# Substitutions in an antibody Fv against an SMI1/KNR4 family protein

The target is a bacterial SMI1/KNR4 family protein.

Target sequence: MKLLNAKELYDTFEYPESFQKVVELNLIDYDLWYLMSNEQVLTRIEGLKNRYPNRKLIPFARRDDSDDIACFEIGKADKVEIIHDFTGVGYEQRKEFETFWDWFKSAIDEMVEYNE

Starting Fv, numbered sequentially along each chain: VH: DVQLQESGPSLVKPSQTLSLTCSVTGDSITDKMSSWIRKFPGNRLEYMGFVSRSGKIHYNPSLKSRISITRDTSKNQYYLDLNSVTTEDTATYYCANGAPLYWGQGTLVTVSA VL: DIVLTQSPATLSVTPGNSVSLSCRASQSVDEDLHWYQQKSHESPRLLIKYANVLMSGIPSRFSGSGSGTDFTLSINSVETEDFGMYFCQQSKSKHVTFGGGTKLEIK

Predicted starting complex, target first:
């Protein structure tokens, strides 16, 4: 899977090195969480801009069993924000992780717990 | 706007298979999870199972031996088969999209000899 | 299974007054509790997800609170269109369950 370049998203955005590593290792499907394809990212980013115009979110993963999306945000390095898509403005963010690795570990833990 | 419509027989005889179709418009069934729920007389709701965006399936354990949920992405439809029905399976059956749920209109299925 | 107990079973209210509906879980569901409204001859409608997140298009007189085992749906200044059934649902367990419902009716 190849990542979109910053020109196709936001001029000031770069994917975190941690996320690039996970993509390089082809670690895409964690059962409950999945990394989004380039087509899905472009579609979702347009929808997020329309619904939450005061935010500059870059979606990168989605839940297989809900409308939740994991996003980076411009200016917040590799912090990961969990967005309840299709909610009212100001109610969309459920949770955040300080780093991509924190989110990734949580996603794997959820996969393990779901399959026990 | 997303719309869900259940279709199938309104009357099924005991021991037969209840088969329902959910037709989805306004969104692809591969973009949201697809669920079946039923409402018994007396307002009790039971979650029957789902097929995920990627096609993974989870069934309510109490139904696991009798239930099958499948989909046809080319028709944007998904299906419920419930085998060996009894009068206790009489309920209004809903398809639902997403999570939390966005519900279809529901269809009453009566199981009667 | 996680049992959700809703109380009261029936709640009679004069329009304009405020009410609270209770949902209690047999074990912690964290914030993974959702509220639905079902009016006569209609399908259920999602009001609130994850305990307190109001859905787009739902009037601001609805609100939700709680975490763990005790949850509340509040309706400030009930309107005539609010009468009907209210259900809670947990999604913490892979075996999703619903509460038994509260009927909100005119006093």
């Amino acid at each position: 899977m190849k990542l979109l370049n910053a020109k196709e998203l936001y001029d000031t955005f770069e994917y975190p090195e941690s996320f690039q590593k996970v993509v390089e290792l082809n670690l895409i499907d964690y059962d409950l969480w999945y990394l989004m394809s380039n087509e899905q990212v472009l579609t979702r980013i347009e929808g997020l801009k329309n619904r939450y115009p005061n935010r500059k979110l870059i979606p990168f993963a989605r839940r297989d069993d809900s409308d939740d999306i994991a996003c980076f945000e411009i200016g917040k390095a590799d912090k990961v924000e969990i967005i309840h898509d299709f909610t009212g403005v100001g109610y969309e963010q459920r949770k955040e992780f300080e780093t991509f690795w924190d989110w990734f570990k949580s996603a794997i833990d959820e996969m393990v717990e779901y399959n026990e | 706007d997303v719309q869900l419509q259940e279709s199938g027989p309104s009357l099924v005889k005991p021991s037969q298979t209840l088969s329902l179709t959910c037709s989805v418009t306004g969104d692809s069934i591969t973009d949201k999870m697809s669920s079946w729920i039923r409402k018994f007389p007396g307002n009790r709701l039971e979650y029957m199972g789902f097929v995920s965006r990627s096609g993974k399936i989870h069934y309510n354990p109490s139904l696991k031996s009798r239930i099958s949920i499948t989909r046809d992405t080319s028709k944007n439809q998904y299906y419920l088969d419930l085998n060996s029905v009894t009068t206790e399976d009489t309920a209004t059956y809903y398809c639902a999209n997403g999570a939390p749920l966005y519900w279809g209109q529901g269809t009453l299925v009566t199981v009667s000899a | 299974d996680i049992v959700l107990t809703q109380s009261p079973a029936t709640l009679s209210v004069t329009p304009g007054n405020s009410v609270s509906l209770s949902c209690r879980a047999s074990q912690s569901v964290d914030e993974d509790l959702h509220w639905y409204q079902q009016k006569s001859h209609e399908s259920p409608r999602l009001l609130i997800k994850y305990a307190n997140v109001l859905m787009s298009g739902i009037p601001s007189r609805f609100s939700g609170s709680g975490s763990g085992t005790d949850f509340t749906l509040s309706i400030n200044s009930v309107e005539t269109e609010d009468f009907g059934m209210y259900f809670c649902q947990q999604s913490k367990s892979k075996h999703v369950t619903f509460g038994g419902g509260t009927k909100l009716e005119i006093k």

Every structure and outcome here comes from computational prediction, not from a laboratory measurement.

## Light tyrosine 50 to valine and lysine 94 to isoleucine

Light Tyr50 in CDR-L2 rests against target His84 and Arg94, while light Lys94 in CDR-L3 contacts target Tyr114 and hydrogen-bonds to its backbone. What happens when both become branched and hydrophobic?

The predicted effect is negative, so the starting design remains the current lead. No reliable pose emerges, leaving the role of each substitution unclear.

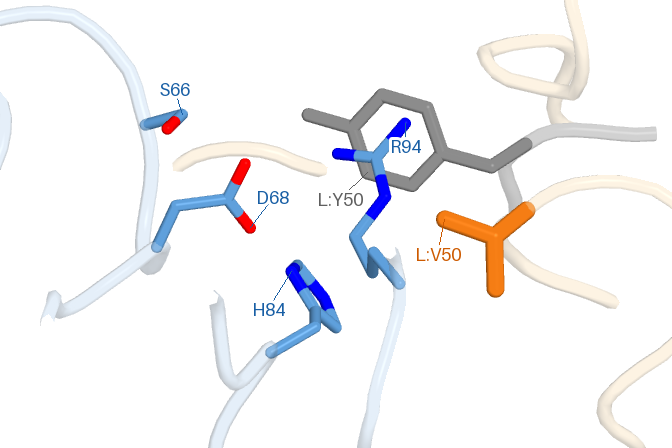
Light tyrosine 50 to valine, with the old side chain gray, the new one orange, and target Ser66, Asp68, His84 and Arg94 blue. The close-ups each come from a single predicted structure, whose polar contacts are dashed; the text follows the consensus of the predictions, so the two can differ.

## Light aspartate 32 to tyrosine

Light Asp32 in CDR-L1 forms a salt bridge with target Arg94. How does an uncharged aromatic ring fare there?

It is predicted to strengthen binding and is carried forward. Tyrosine finds no consistent partner, and contacts from heavy Ala99 to target Ser66 and light Lys49 to target Thr87 disappear, so the contacts do not explain the gain.

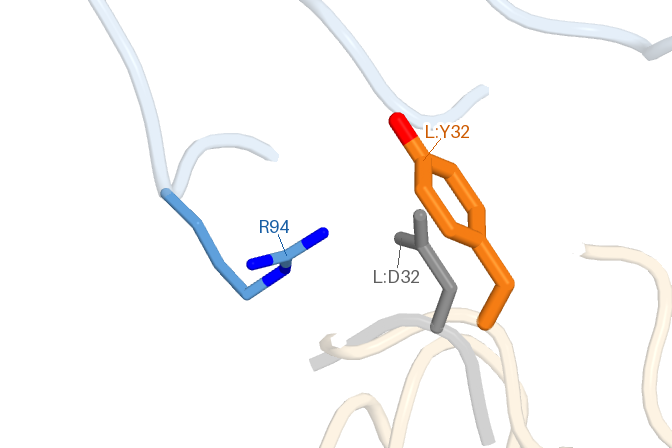
Light aspartate 32 to tyrosine, with target Arg94.

## Light tyrosine 50 to threonine and lysine 94 to leucine

Light Tyr50 now hydrogen-bonds to target Asp68 and lies against it and His84, while light Lys94 contacts target Tyr114. What follows from installing threonine and leucine?

The pair is predicted to be strongly deleterious and is dropped. Its pose is too uncertain to interpret. Threonine plausibly lacks the reach and surface of the ring, though this trial does not separate the substitutions.

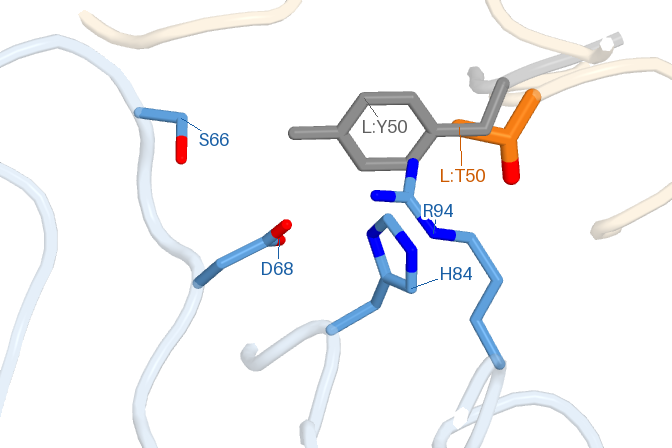
Light tyrosine 50 to threonine, with target Ser66, Asp68, His84 and Arg94.

## Heavy aspartate 31 to lysine and serine 52 to arginine

Heavy Asp31 in CDR-H1 makes a salt bridge with target Arg62, and heavy Ser52 in CDR-H2 hydrogen-bonds to target Asp64. What if both become positively charged?

The variant underperforms in silico and is set aside. Heavy Arg52 forms salt bridges with target Asp31 and Asp64, but heavy Lys31 only grazes the target. The pose shifts, and heavy Arg53 trades some hydrogen bonds for other contacts. Losing the charge pair with target Arg62 may contribute, but neither substitution is tested alone.

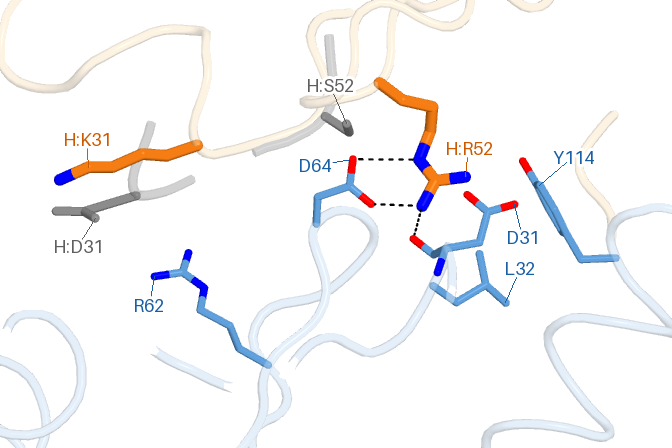
Heavy serine 52 to arginine and aspartate 31 to lysine, with target Asp31, Leu32, Arg62, Asp64 and Tyr114.

## Heavy arginine 53 to lysine

Heavy Arg53 in CDR-H2 hydrogen-bonds to the target backbone at Arg63, Asp64 and Ser66, near the like charges of target Arg44 and Arg62. Does the type of basic side chain matter?

The substitution is predicted to be neutral, and arginine stays. Lysine keeps those backbone bonds, suggesting that either long hydrogen-bond donor can serve.

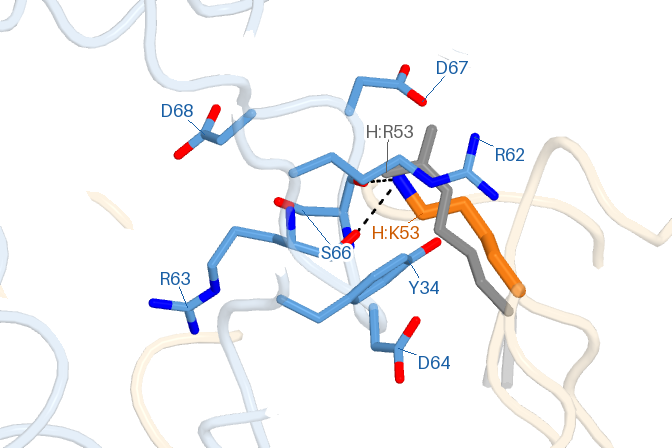
Heavy arginine 53 to lysine, with target residues including Arg62, Arg63, Asp64 and Ser66.

## Light serine 91 to threonine and lysine 94 to leucine

In CDR-L3, light Ser91 has no regular target partner, and light Lys94 leans on target Tyr114. What do threonine and leucine change?

Predicted binding is about the same, and neither is kept. Light Leu94 contacts target Tyr114 and Leu32, probably standing in for lysine's hydrocarbon stem, while light Thr91 stays unengaged. This tolerance points to losing light Tyr50 as the likelier cause of the earlier setbacks involving both positions 50 and 94.

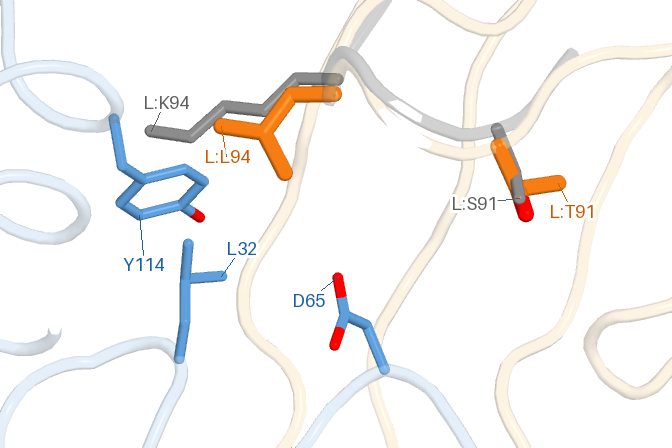
Light lysine 94 to leucine and serine 91 to threonine, with the old binder overlaid on the new pose beside target Leu32, Asp65 and Tyr114.

## Light asparagine 52 to tyrosine

Light Asn52 in CDR-L2 only brushes target Tyr91 and Arg94. What does a larger side chain do?

Tyrosine is predicted to weaken binding and is rejected. It lies against target Arg94 and hydrogen-bonds to it, so the decline comes despite added contacts and has no evident cause.

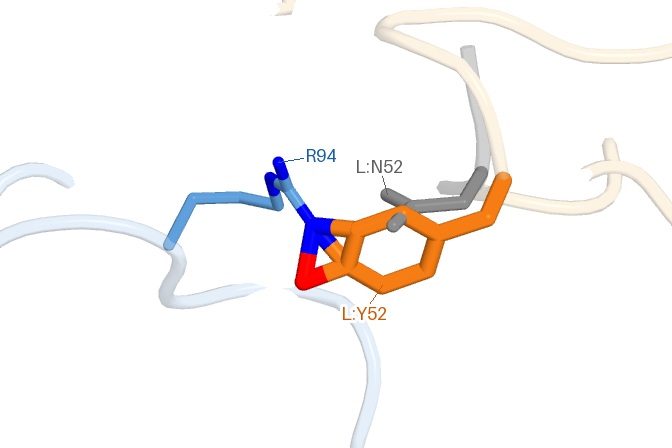
Light asparagine 52 to tyrosine, with target Arg94.

## Light glutamate 31 to alanine

Light Glu31 in CDR-L1 makes marginal contact with target Arg94. What comes of trimming it to alanine?

The predicted effect is strongly negative, so glutamate remains. Alanine has no lasting contact, and heavy Arg53 loses a backbone hydrogen bond with target Asp64. Glutamate's length or polarity may help near target Arg94, but so faint a contact hardly explains so large a loss.

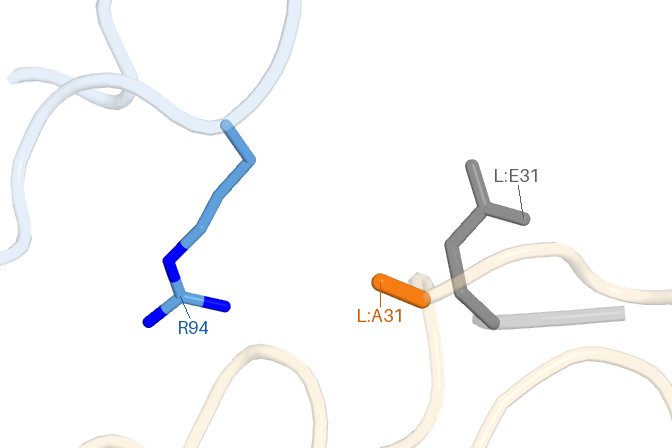
Light glutamate 31 to alanine, with target Arg94.

## Heavy threonine 30 to isoleucine and tyrosine 102 to aspartate

Heavy Thr30 in CDR-H1 hydrogen-bonds through its backbone to target Arg62, whereas heavy Tyr102 in CDR-H3 has no stable contact. How does replacing both play out?

The variant roughly matches the current lead in silico and is not adopted. Neither new residue engages the target. The pose shifts, and gains such as light Tyr32 meeting target Arg63 may offset the contacts lost.

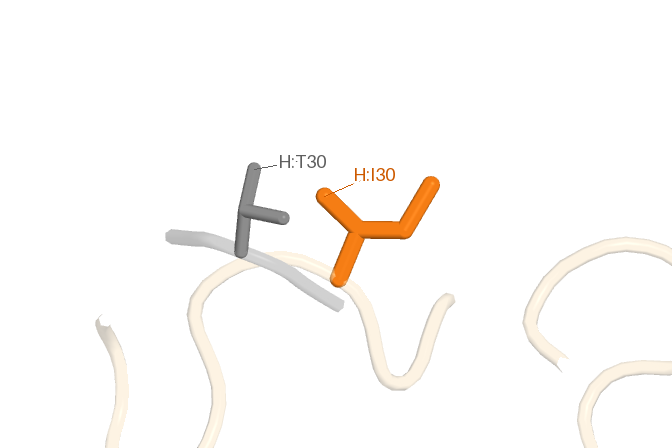
Heavy threonine 30 to isoleucine, with no target residue near enough to draw.

## Heavy lysine 32 to glutamine and light valine 53 to alanine

Heavy Lys32 in CDR-H1 touches target Phe86, and light Val53 in CDR-L2 sits against target Thr87, Tyr91 and Arg94. What if one loses its charge and the other shrinks?

The pair is predicted to be beneficial, and both join the current lead. Glutamine makes no persistent contact, and alanine just skims target Thr87 and Tyr91. However, light Tyr50 gains a hydrogen bond to target Ser66, light Lys49 regains target Thr87, and heavy Phe50 meets target Asp65. Less bulk may let neighbours settle closer, though the credit cannot be divided.

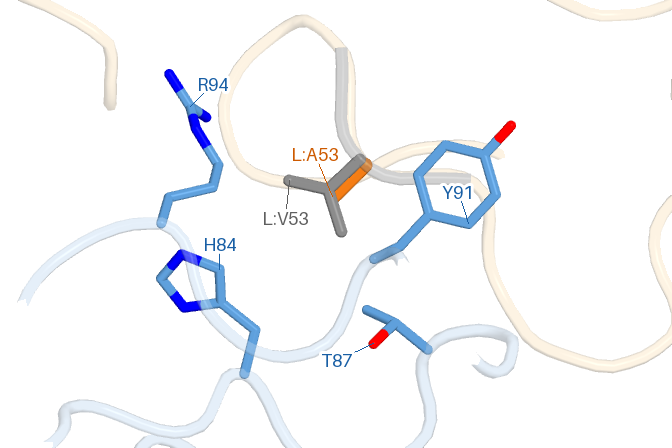
Light valine 53 to alanine, with target His84, Thr87, Tyr91 and Arg94.

## Heavy aspartate 31 to asparagine

Heavy Asp31 now uses its backbone to hydrogen-bond to target Arg62. Does its charge matter?

The predicted effect is negligible, and aspartate stays. Asparagine preserves the backbone bond, which suggests that the negative charge is dispensable here.

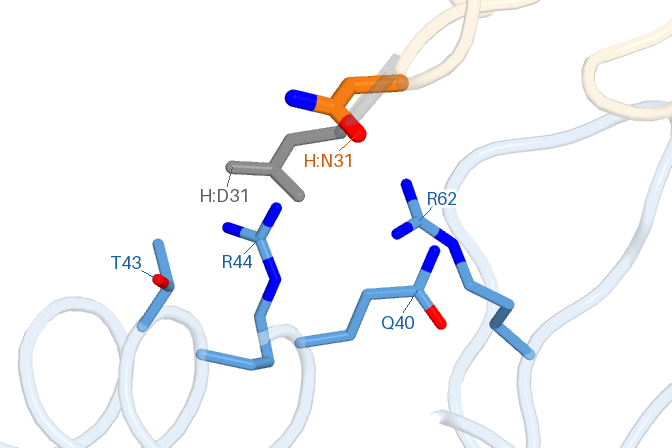
Heavy aspartate 31 to asparagine, with target Gln40, Thr43, Arg44 and Arg62.

## Light aspartate 30 to serine and serine 93 to threonine

Neither light Asp30 in CDR-L1 nor light Ser93 in CDR-L3 consistently reaches the target. Do other small polar residues make a difference?

They are predicted to be neutral and are left out. Both positions remain unengaged, which probably explains the tolerance.

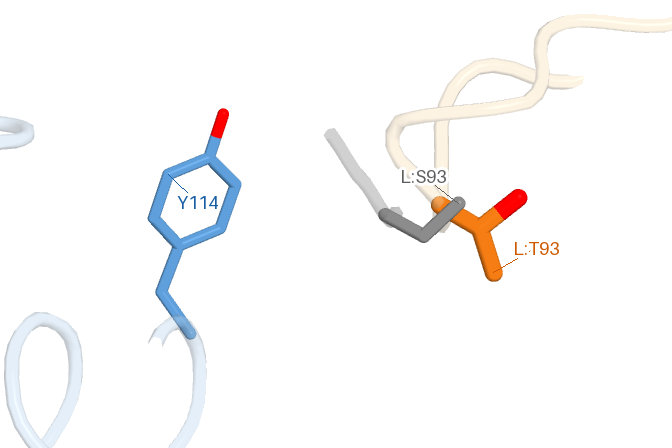
Light serine 93 to threonine, with target Tyr114.

## Light glutamate 31 to glutamine and serine 93 to arginine

Light Glu31 grazes target Arg94, and light Ser93 lacks a partner. How do glutamine and arginine compare?

Predicted binding hardly moves, so the current lead stands. Light Arg93 hydrogen-bonds to the backbone of target Glu113, while light Gln31 holds no contact. Glutamine may preserve something that alanine lacks, or arginine may mask a loss.

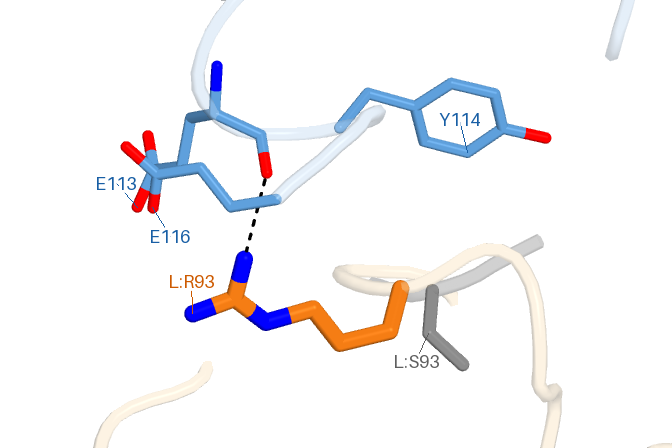
Light serine 93 to arginine, with target Glu113, Tyr114 and Glu116.

## Heavy serine 52 to methionine and proline 100 to glycine

Heavy Ser52 hydrogen-bonds to target Asp64, and heavy Pro100 in CDR-H3 has no sustained contact. What results from a long nonpolar side chain at one site and a flexible backbone at the other?

The variant outperforms the current lead in silico, and both substitutions are kept. Heavy Met52 gives up the hydrogen bond and rests against target Asp31 and Tyr114. Heavy Arg53 leaves target Arg62 and forms a salt bridge with target Asp29. New packing and reduced repulsion may help, but that salt bridge also appears in the unfavorable variant containing heavy Arg52. Glycine could also contribute by loosening its loop.

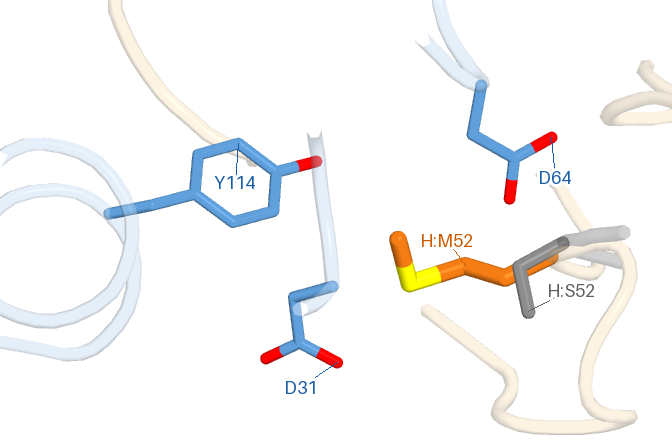
Heavy serine 52 to methionine, with the old binder overlaid on the new pose beside target Asp31, Asp64 and Tyr114.

## Heavy leucine 101 to tryptophan

Heavy Leu101 in CDR-H3 nestles against target Phe86. How does a large aromatic side chain fare?

It is predicted to be deleterious, and leucine is retained. Tryptophan scarcely reaches target Phe86, and heavy Arg53 abandons target Asp29 to return near Arg62. The ring is probably too bulky to pack as leucine does.

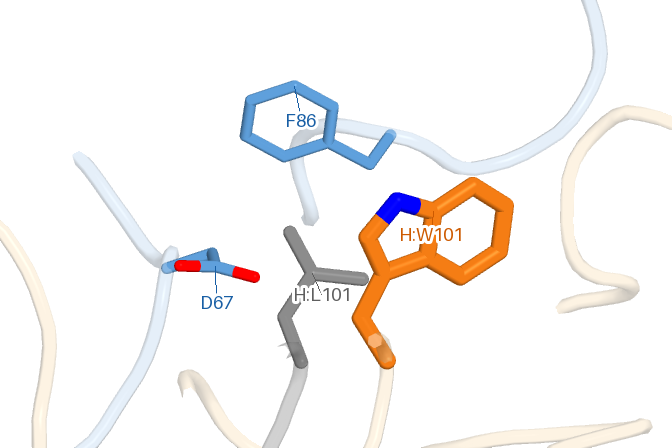
Heavy leucine 101 to tryptophan, with target Asp67 and Phe86.

## What does this target want from a binder?

The best design overall is: VH: DVQLQESGPSLVKPSQTLSLTCSVTGDSITDQMSSWIRKFPGNRLEYMGFVMRSGKIHYNPSLKSRISITRDTSKNQYYLDLNSVTTEDTATYYCANGAGLYWGQGTLVTVSA VL: DIVLTQSPATLSVTPGNSVSLSCRASQSVDEYLHWYQQKSHESPRLLIKYANALMSGIPSRFSGSGSGTDFTLSINSVETEDFGMYFCQQSKSKHVTFGGGTKLEIK

It carries heavy lysine 32 to glutamine, serine 52 to methionine and proline 100 to glycine, plus light aspartate 32 to tyrosine and valine 53 to alanine. It far outperforms the start in silico, with a confidently predicted interface.

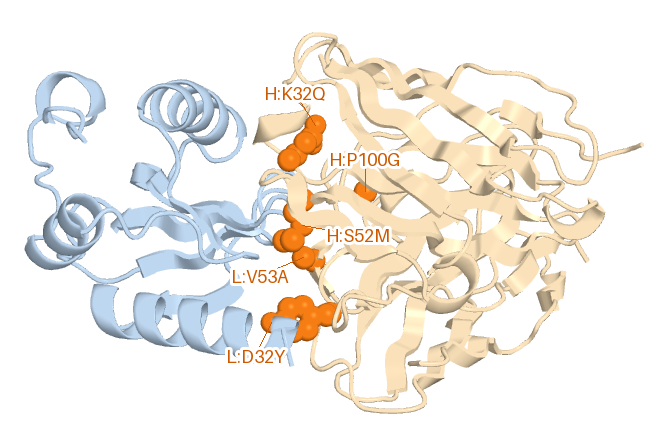
The final complex, with the target pale blue, the binder pale orange and the substituted side chains as orange spheres.

On the heavy chain, the predictions favor basic residues at 53 and 56 facing target Asp29 and Asp31, Met33 against target Asp64 and Asp65, and a moderate-sized hydrophobic residue at 101 against target Phe86. They also favor heavy Met52 beside target Tyr114, tested only together with heavy Gly100.

On the light chain, they favor Tyr50, whose ring meets target Asp68, His84 and Arg94, and a long polar residue at 31, where glutamate ends up paired with target Arg94. Light Lys49 and Lys92 form salt bridges with target Asp68 and Glu113, and light residues 54 to 56 line the target loop from Phe86 to Tyr91. Light 32 does better as tyrosine than aspartate, while light 94 accepts lysine or leucine against target Tyr114.

The predictions argue against shrinking light Tyr50 or Glu31, placing large rings at light 52 or heavy 101, and making heavy 31 and 52 both basic. Extra contacts at the substituted residue are by themselves a poor guide to predicted binding.